# Shaping a minibinder against QueE

The target was 7-carboxy-7-deazaguanine synthase (QueE) from Hyperthermus butylicus. The site lay mostly on loops, with a few helical residues, and mixed charged side chains with leucines, prolines and glycines.

Target sequence: MSRSARRKTSALNTVLRVVEVFASIQGEGPFTGTYSVFVRLAGCNLRCPFCDTRYAWSLEAGKPLGVEELVEEIARYEPSLVVITGGEPLLQRHPLNSLVEGLESLGLRVQLETNGILPAPARDEQLWRVYHVVSPKDVPVRVPGAKLHPSWVDYARATGRAWFKFLVANEQHVREVAEYVAKLGIPRSRVYIMPLTPEKLDMKELLELHSRIASLAVKWRLNFSPRLHLLVQLP

The starting binder had 88 residues and no reliably predicted position on the target: SDEFKKRFEEVVRKMEELIRRYEETGDEKYLEEALRLAEEAVRLARESGDPELISEALNLLAIVLFLLGRFEEADRVMEEAMKIWEEH

Here is the predicted structure of the unmutated complex.
């Protein structure tokens, strides 16, 4: 008993399964336009039909990387923001907290992207101090088994460090989002609606979709998130 | 009002508490008990015939299997959940 528990705790604190590390622009949510390093962690607890990073679904897709080595690699990019994404990063919660500690010790600003199924950070976690963009998948698109953990709303109120981002295709979807966030008590200032982009749109169609969803954001007094990286053809 | 749904929700709550205790302690006994509860949640959901409950239960089972390092099994469970979603 003691051998297995101690070894696993140590490994969880020092190693992450990482699919890719790369520099780009944060194209979505409240930090849109920021020069960022993306750390894509392996593993996801959802299989969304619209996912454009299906290659990160399996934990076996990631390479094991030491947290200290990863911090050094990230730091060499001199990022304005470190975006931790995936899959679902919270599946690797223990070593993720160690990564956040290392990044914060260098003064690097961190944002996590999560589907919100696993609980929000506790006060004694390093993740408590970073920014979170939570993308619930139970409204409007209703991905099977996607249920927002209620602790995310409490976390957002307590810290001001969480925003909620929803994929929408039309006004009916926006109405559903508005009803959902009102029921949960999520203030409009924390809500982003973002275009649900079909896999193959040309640039004219992509711009038209952005225009329609942006107009709906104004009409419904919600924040708009572009998919800027698609508009400027970056990863 | 729905006794079946209330029982399901209680099982899920207990399982989430066990996962939290595992995260705090590193003690695998909590994951082993969480696995038993996740399997019970799947049985309850299947007995209900409710596709949404079945998908939720399968996602919870996949989470526990991921934490146990049983990745191939977790992937298969997630594929089943997706098939249910596609049919509805």
């Amino acid at each position: 008993m003691s051998r297995s528990a101690r070894r696993k705790t140590s490994a969880l604190n020092t190693v992450l399964r990482v699919v890719e590390v790369f520099a780009s622009i944060q194209g979505e949510g409240p930090f849109t336009g920021t020069y960022s390093v993306f750390v894509r962690l392996a593993g996801c607890n959802l299989r969304c039909p619209f996912c454009d990073t299906r290659y990160a679904w399996s934990l076996e897709a990631g390479k094991p990387l030491g947290v200290e080595e990863l911090v050094e690699e990230i730091a060499r990019y001199e990022p304005s923001l470190v975006v931790i994404t995936g899959g679902e990063p919270l599946l690797q919660r223990h070593p993720l907290n160690s990564l956040v500690e290392g990044l914060e010790s260098l003064g690097l600003r961190v944002q996590l992207e999560t589907n919100g199924i696993l609980p929000a950070p506790a006060r004694d976690e390093q993740l408590w101090r970073v920014y979170h963009v939570v993308s619930p998948k139970d409204v409007p698109v209703r991905v099977p088994g996607a249920k927002l953990h209620p602790s995310w709303v409490d976390y957002a109120r307590a810290t001001g460090r969480a925003w909620f981002k929803f994929l929408v295709a039309n006004e009916q979807h926006v109405r559903e989002v508005a009803e959902y966030v009102a029921k949960l008590g999520i203030p409009r200032s924390r809500v982003y609606i973002m275009p649900l982009t079909p896999e193959k749109l040309d640039m004219k169609e992509l711009l038209e979709l952005h225009s329609r969803i942006a107009s709906l954001a104004v009409k419904w007094r919600l924040n708009f998130s572009p998919r800027l990286h698609l508009l400027v053809q970056l990863p | 009002s729905d006794e079946f749904k209330k029982r399901f929700e209680e099982v899920v709550r207990k399982m989430e508490e066990l996962i939290r205790r595992y995260e705090e302690t590193g003690d695998e006994k909590y994951l082993e008990e969480a696995l038993r509860l996740a399997e019970e949640a799947v049985r309850l959901a299947r007995e209900s015939g409710d596709p949404e409950l079945i998908s939720e239960a399968l996602n919870l089972l996949a989470i526990v299997l991921f934490l146990l390092g049983r990745f191939e099994e977790a992937d298969r469970v997630m594929e089943e959940a997706m098939k249910i979603w596609e049919e509805h």

All structures here were predicted, and every binding outcome was computed from them rather than measured.

## 1. Arg20Tyr/Met78Leu

Computed binding went up with the binder swaps Arg20Tyr/Met78Leu, and this variant became the running best. Helix 1 traded a positive charge for an aromatic ring, and helix 4 a flexible side chain for a branched one. Neither design docked reliably, so contacts could not explain the gain.

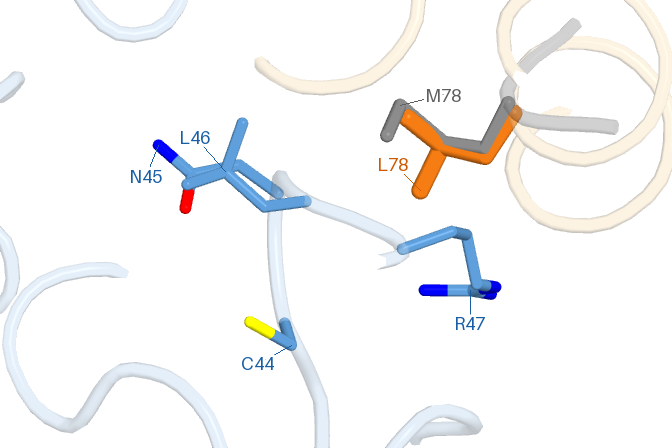
Met78Leu near target Asn45 and Arg47, with the old side chain gray, the new one orange and target residues blue. The close-ups each come from a single predicted structure, whose polar contacts are dashed; a bond that most other predictions lack is treated as absent in the text.

## 2. Tyr20Arg/Phe66Trp

Tyr20Arg/Phe66Trp gave a predicted loss and was dropped. It restored arginine in helix 1 and enlarged a ring in helix 3, but with the binder's placement still uncertain, neither swap could be blamed.

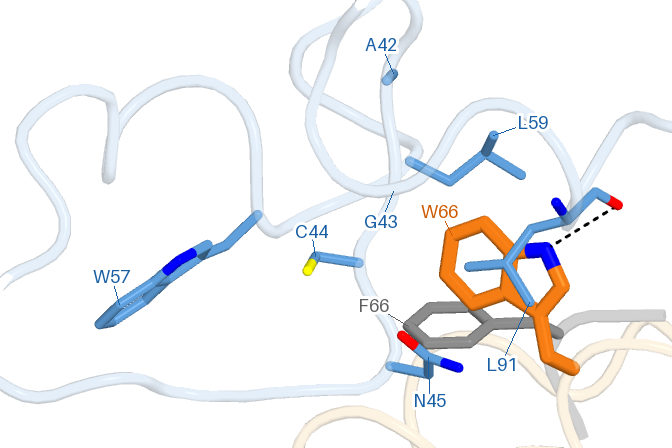
Phe66Trp near target Gly43, Leu59 and Leu91.

## 3. Glu56Tyr

Glu56Tyr, in helix 3, brought a predicted gain and was carried forward. The binder now took a definite position, with the tyrosine against target Gly145 and Lys147. A broad ring can cover exposed backbone and a lysine's hydrocarbon stem, which may have helped seat the helix.

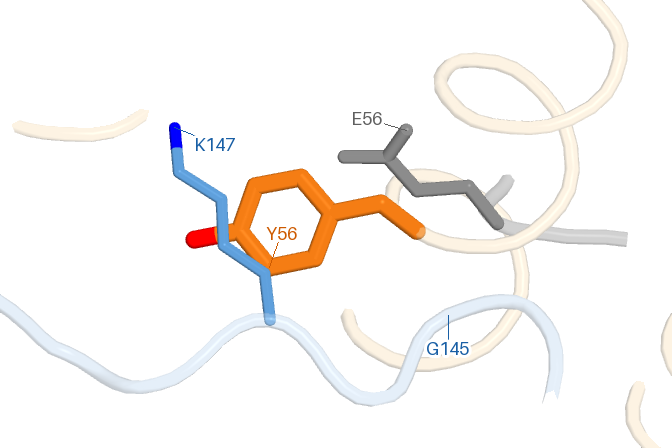
Glu56Tyr beside target Gly145 and Lys147.

## 4. Tyr20Arg/Tyr56Glu/Asp75Ala

With Tyr20Arg/Tyr56Glu/Asp75Ala, computed binding went down sharply, and the running best stood. Binder Tyr20 had made no lasting contact, but Tyr56 had covered target Gly145 and Lys147, and Asp75 in helix 4 had formed a salt bridge with target Arg47. Removing both interactions may explain why the variant no longer docked reliably.

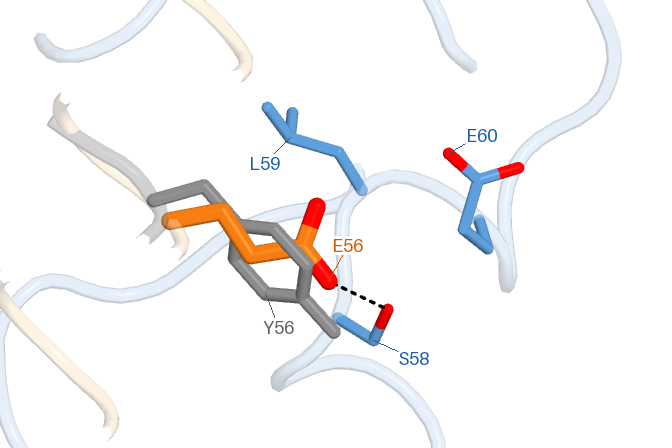
Tyr56Glu near target Ser58, Leu59 and Glu60, with the old binder laid onto the new pose.

## 5. Tyr20Arg/Glu52Trp/Tyr56Glu

Tyr20Arg/Glu52Trp/Tyr56Glu was probably a predicted loss and was not kept. In helix 3, Glu52 had only grazed target Gly145, whereas tryptophan lay against target Arg142 and Pro144. Binder position 56 kept target Gly145 but lost Lys147, and position 20 stayed unengaged. The new ring may have partly compensated for the missing one.

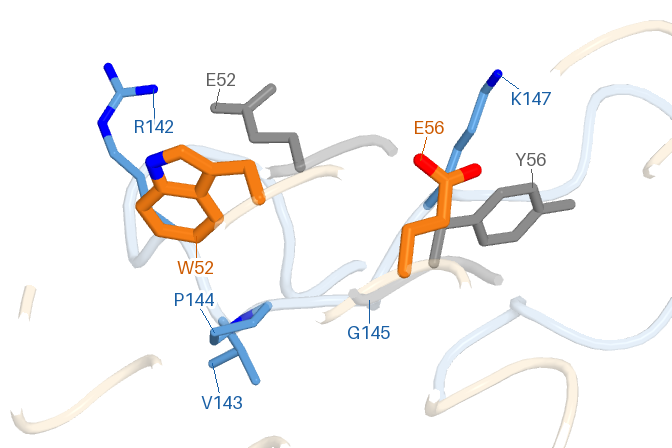
Tyr56Glu and Glu52Trp with target Arg142, Pro144, Gly145 and Lys147.

## 6. Tyr20Arg

On its own, Tyr20Arg raised computed binding, returning the original arginine to the running best. Neither side chain made a consistent target contact here, so the contacts left the gain unexplained. This same swap had appeared in three discarded variants, which showed how a combination can mask a useful change.

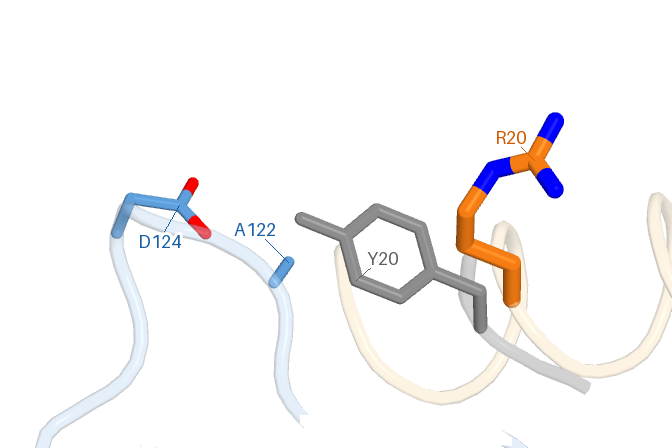
Tyr20Arg near target Ala122 and Asp124.

## 7. Ile19Ala/Glu23Leu/Tyr56Glu

A large predicted loss followed Ile19Ala/Glu23Leu/Tyr56Glu, which left no dependable docking and was discarded. In helix 1, Glu23 had rested against target Arg93, whose charge leucine could not complement. Binder Ile19 had no regular target partner, though it may have supported the fold. The ring against target Lys147 vanished too, so the causes could not be separated.

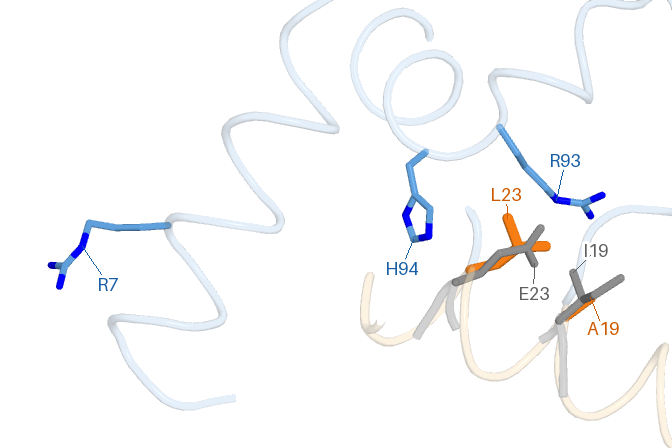
Glu23Leu and Ile19Ala with target Arg7, Arg93 and His94.

## 8. Ser55Asp/Tyr56Glu

Ser55Asp/Tyr56Glu sent computed binding far down and was set aside. Aspartate still met target Pro144, as serine had, but glutamate only brushed target Gly145 and Lys147, where tyrosine had pressed against the lysine. Adjacent acids are costly to strip of water and perhaps suited this proline and glycine surface poorly.

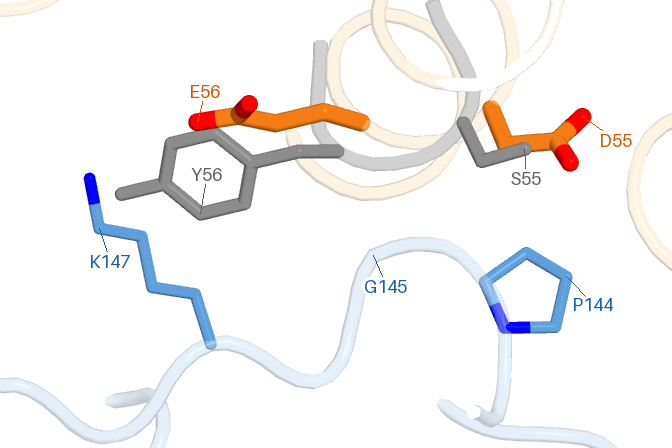
Ser55Asp and Tyr56Glu beside target Pro144, Gly145 and Lys147.

## 9. Tyr56Glu/Leu68Gln/Arg70Asp

Tyr56Glu/Leu68Gln/Arg70Asp produced a predicted loss, leaving the running best in place. Binder position 68 in helix 3 and position 70 in the following loop held no stable target contact before or after. Thinner packing against target Lys147 was the visible change, although those two swaps could have acted through fold or charge.

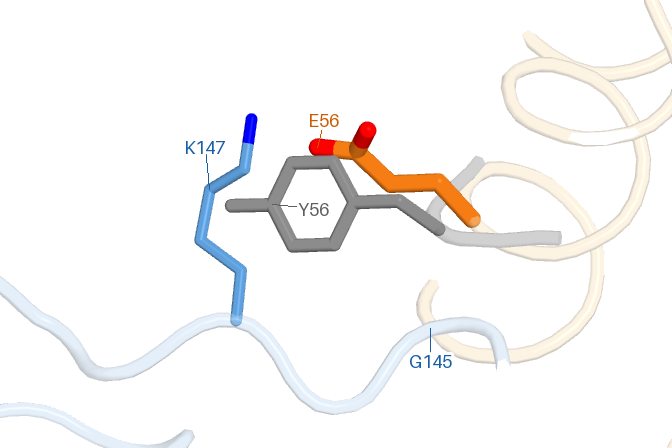
Tyr56Glu beside target Gly145 and Lys147.

## 10. Tyr56Glu/Phe66Leu

Computed binding stayed about level with Tyr56Glu/Phe66Leu, so neither swap was adopted. Glutamate again only skimmed target Gly145 and Lys147. Binder Phe66 had covered target Gly43, Leu59 and Leu91, whereas leucine met Asn45 and Leu91 as the binder shifted. That rearrangement may have offset the missing tyrosine, whose value evidently depended on context.

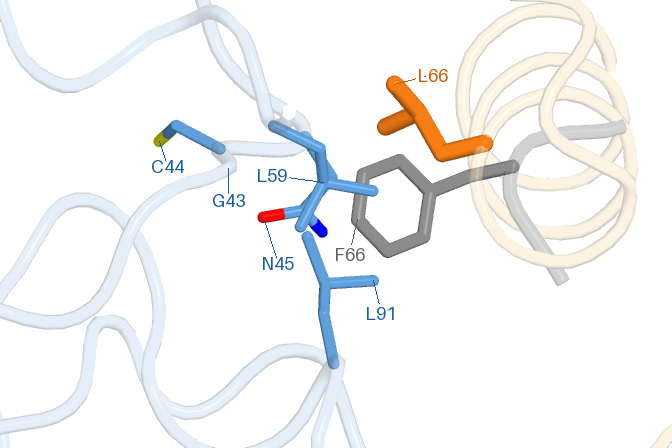
Phe66Leu with target Gly43, Asn45, Leu59 and Leu91.

## 11. Glu16Leu

Glu16Leu, in helix 1, yielded a predicted gain and joined the running best. A hydrogen bond to target His149 gave way to light contact with Leu118, Pro119 and His149, a largely nonpolar patch that plausibly preferred leucine.

The binder also moved. Its Glu23 gained a backbone hydrogen bond to target His94 and its Asn59 settled against target Asn45, although its Glu24 approached the similarly charged target Asp124. The benefit may have come from this wider adjustment.

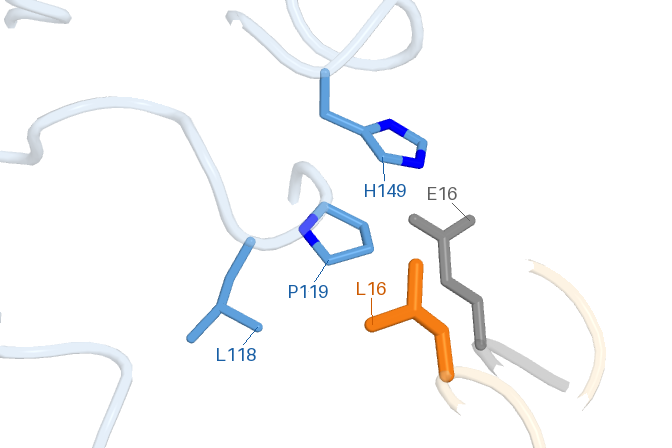
Glu16Leu beside target Leu118, Pro119 and His149.

## 12. Ala62Asn

Ala62Asn pushed computed binding up and was retained. In helix 3, alanine had lacked a regular partner, while the longer, polar asparagine just reached target Asn45. Nearby, binder Asn59 exchanged its hydrogen bonds to target Asn45 for one to the backbone of target Gly145. That rearrangement may have mattered more than the light new contact.

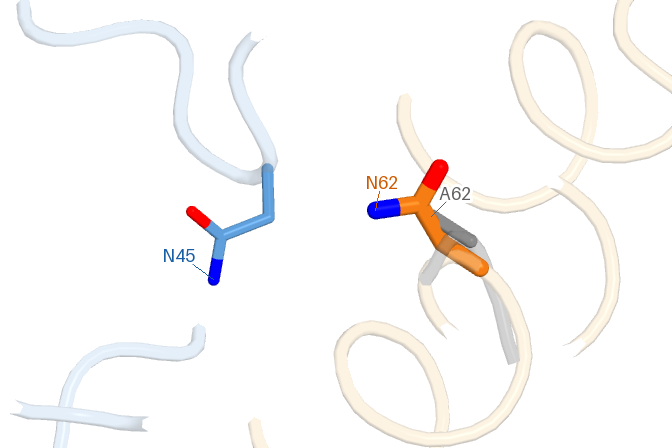
Ala62Asn next to target Asn45.

## 13. Tyr22Ala

Tyr22Ala left computed binding essentially unchanged and was not carried forward. Neither residue at this helix 1 position engaged the target consistently. Elsewhere, binder Gly26 gained a backbone-to-backbone hydrogen bond with target Lys8, while binder Glu23 lost its salt bridge to target Arg93, possibly an even trade.

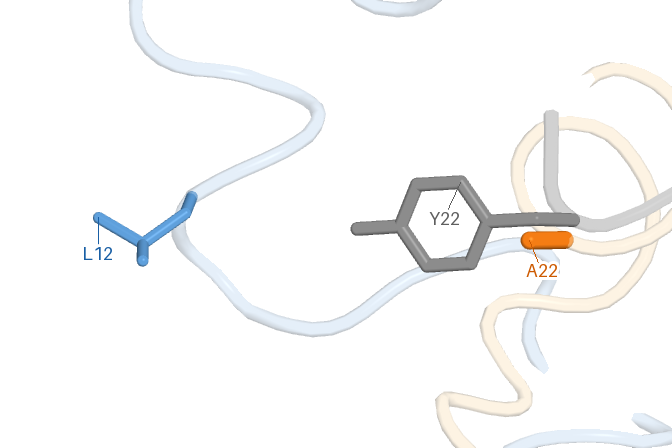
Tyr22Ala near target Leu12.

## 14. Phe66Trp

Phe66Trp alone made little difference to computed binding, and phenylalanine stayed. Both rings lay against target Gly43, Leu59 and Leu91, suggesting that this hydrophobic patch accepted extra bulk without rewarding it.

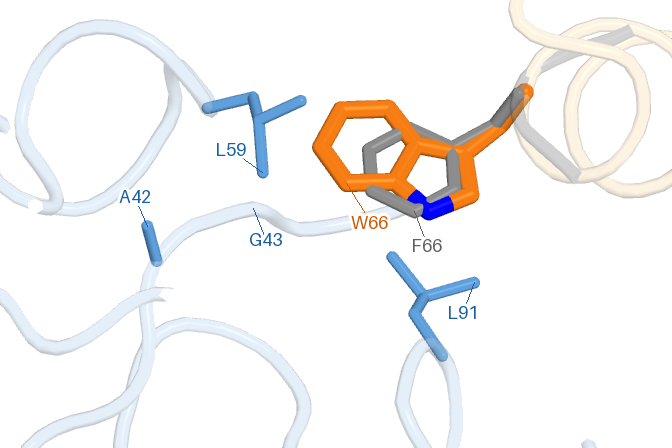
Phe66Trp with target Ala42, Gly43, Leu59 and Leu91.

## 15. Tyr56Glu/Asn62Ala

Tyr56Glu/Asn62Ala caused a large predicted loss and was rejected. Binder position 56 moved from target Lys147 to Pro144 and Gly145, and position 62 lost touch with target Asn45.

As the binder shifted, its Leu16 left target Pro119, its Glu23 lost the bonds to target Arg93 and His94, and its Glu72 neared another acid, target Glu60. New hydrogen bonds to target Ser58 and the Pro144 backbone apparently could not make up the difference.

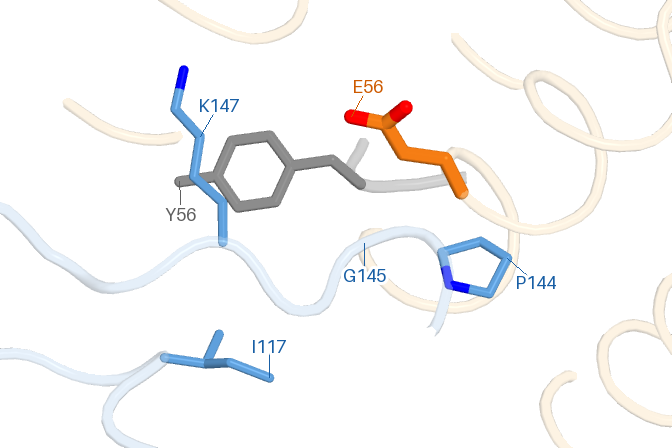
Tyr56Glu with target Ile117, Pro144, Gly145 and Lys147.

## The resulting design and what the predictions favored

The overall best was variant 12, a large predicted gain over the start, with a confidently modelled interface. It carried Glu16Leu/Glu56Tyr/Ala62Asn/Met78Leu, although Met78Leu was never tested alone.

Final sequence: SDEFKKRFEEVVRKMLELIRRYEETGDEKYLEEALRLAEEAVRLARESGDPELISYALNLLNIVLFLLGRFEEADRVLEEAMKIWEEH

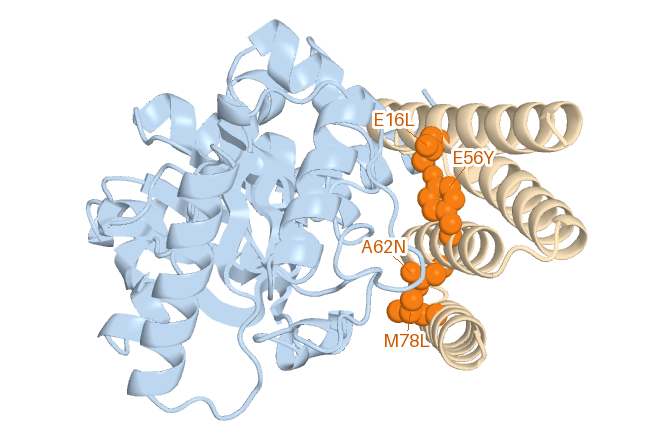
The final complex, with the target pale blue, the binder pale orange and side chains that differ from the start as orange spheres.

The predictions favored a broad nonpolar face on binder helices 3 and 4. Tyrosine at position 56 lay on target Lys147, and a branched hydrophobe at 63 met target Asn45, Leu91 and Leu118. Either phenylalanine or tryptophan served at 66, sharing target Leu59 with binder Phe71. Binder Leu78 and Met82 rested on target Arg47, while binder Trp85 covered target Arg142 and Pro144 and hydrogen bonded to the Arg142 backbone. On helix 1, leucine at 16 suited target Pro119.

Neutral polar side chains fitted among these, with binder Ser55 on target Pro144, Asn59 bonded to the target Gly145 backbone, and asparagine preferred to alanine at 62. Opposite charges completed the final model: binder Arg20 paired with target Asp124 and Glu125, binder Glu23 with target Arg93, and binder Asp75 with target Arg47. Like charges remained close between binder Arg20 and target Arg93, and between binder Glu24 and target Asp124.

The predictions disfavored glutamate at binder position 16 and, in most settings, at 56. The largest predicted losses came when glutamate at 56 accompanied an acid at 55, alanine at 62, or sets of swaps that removed the acid at 23 or 75.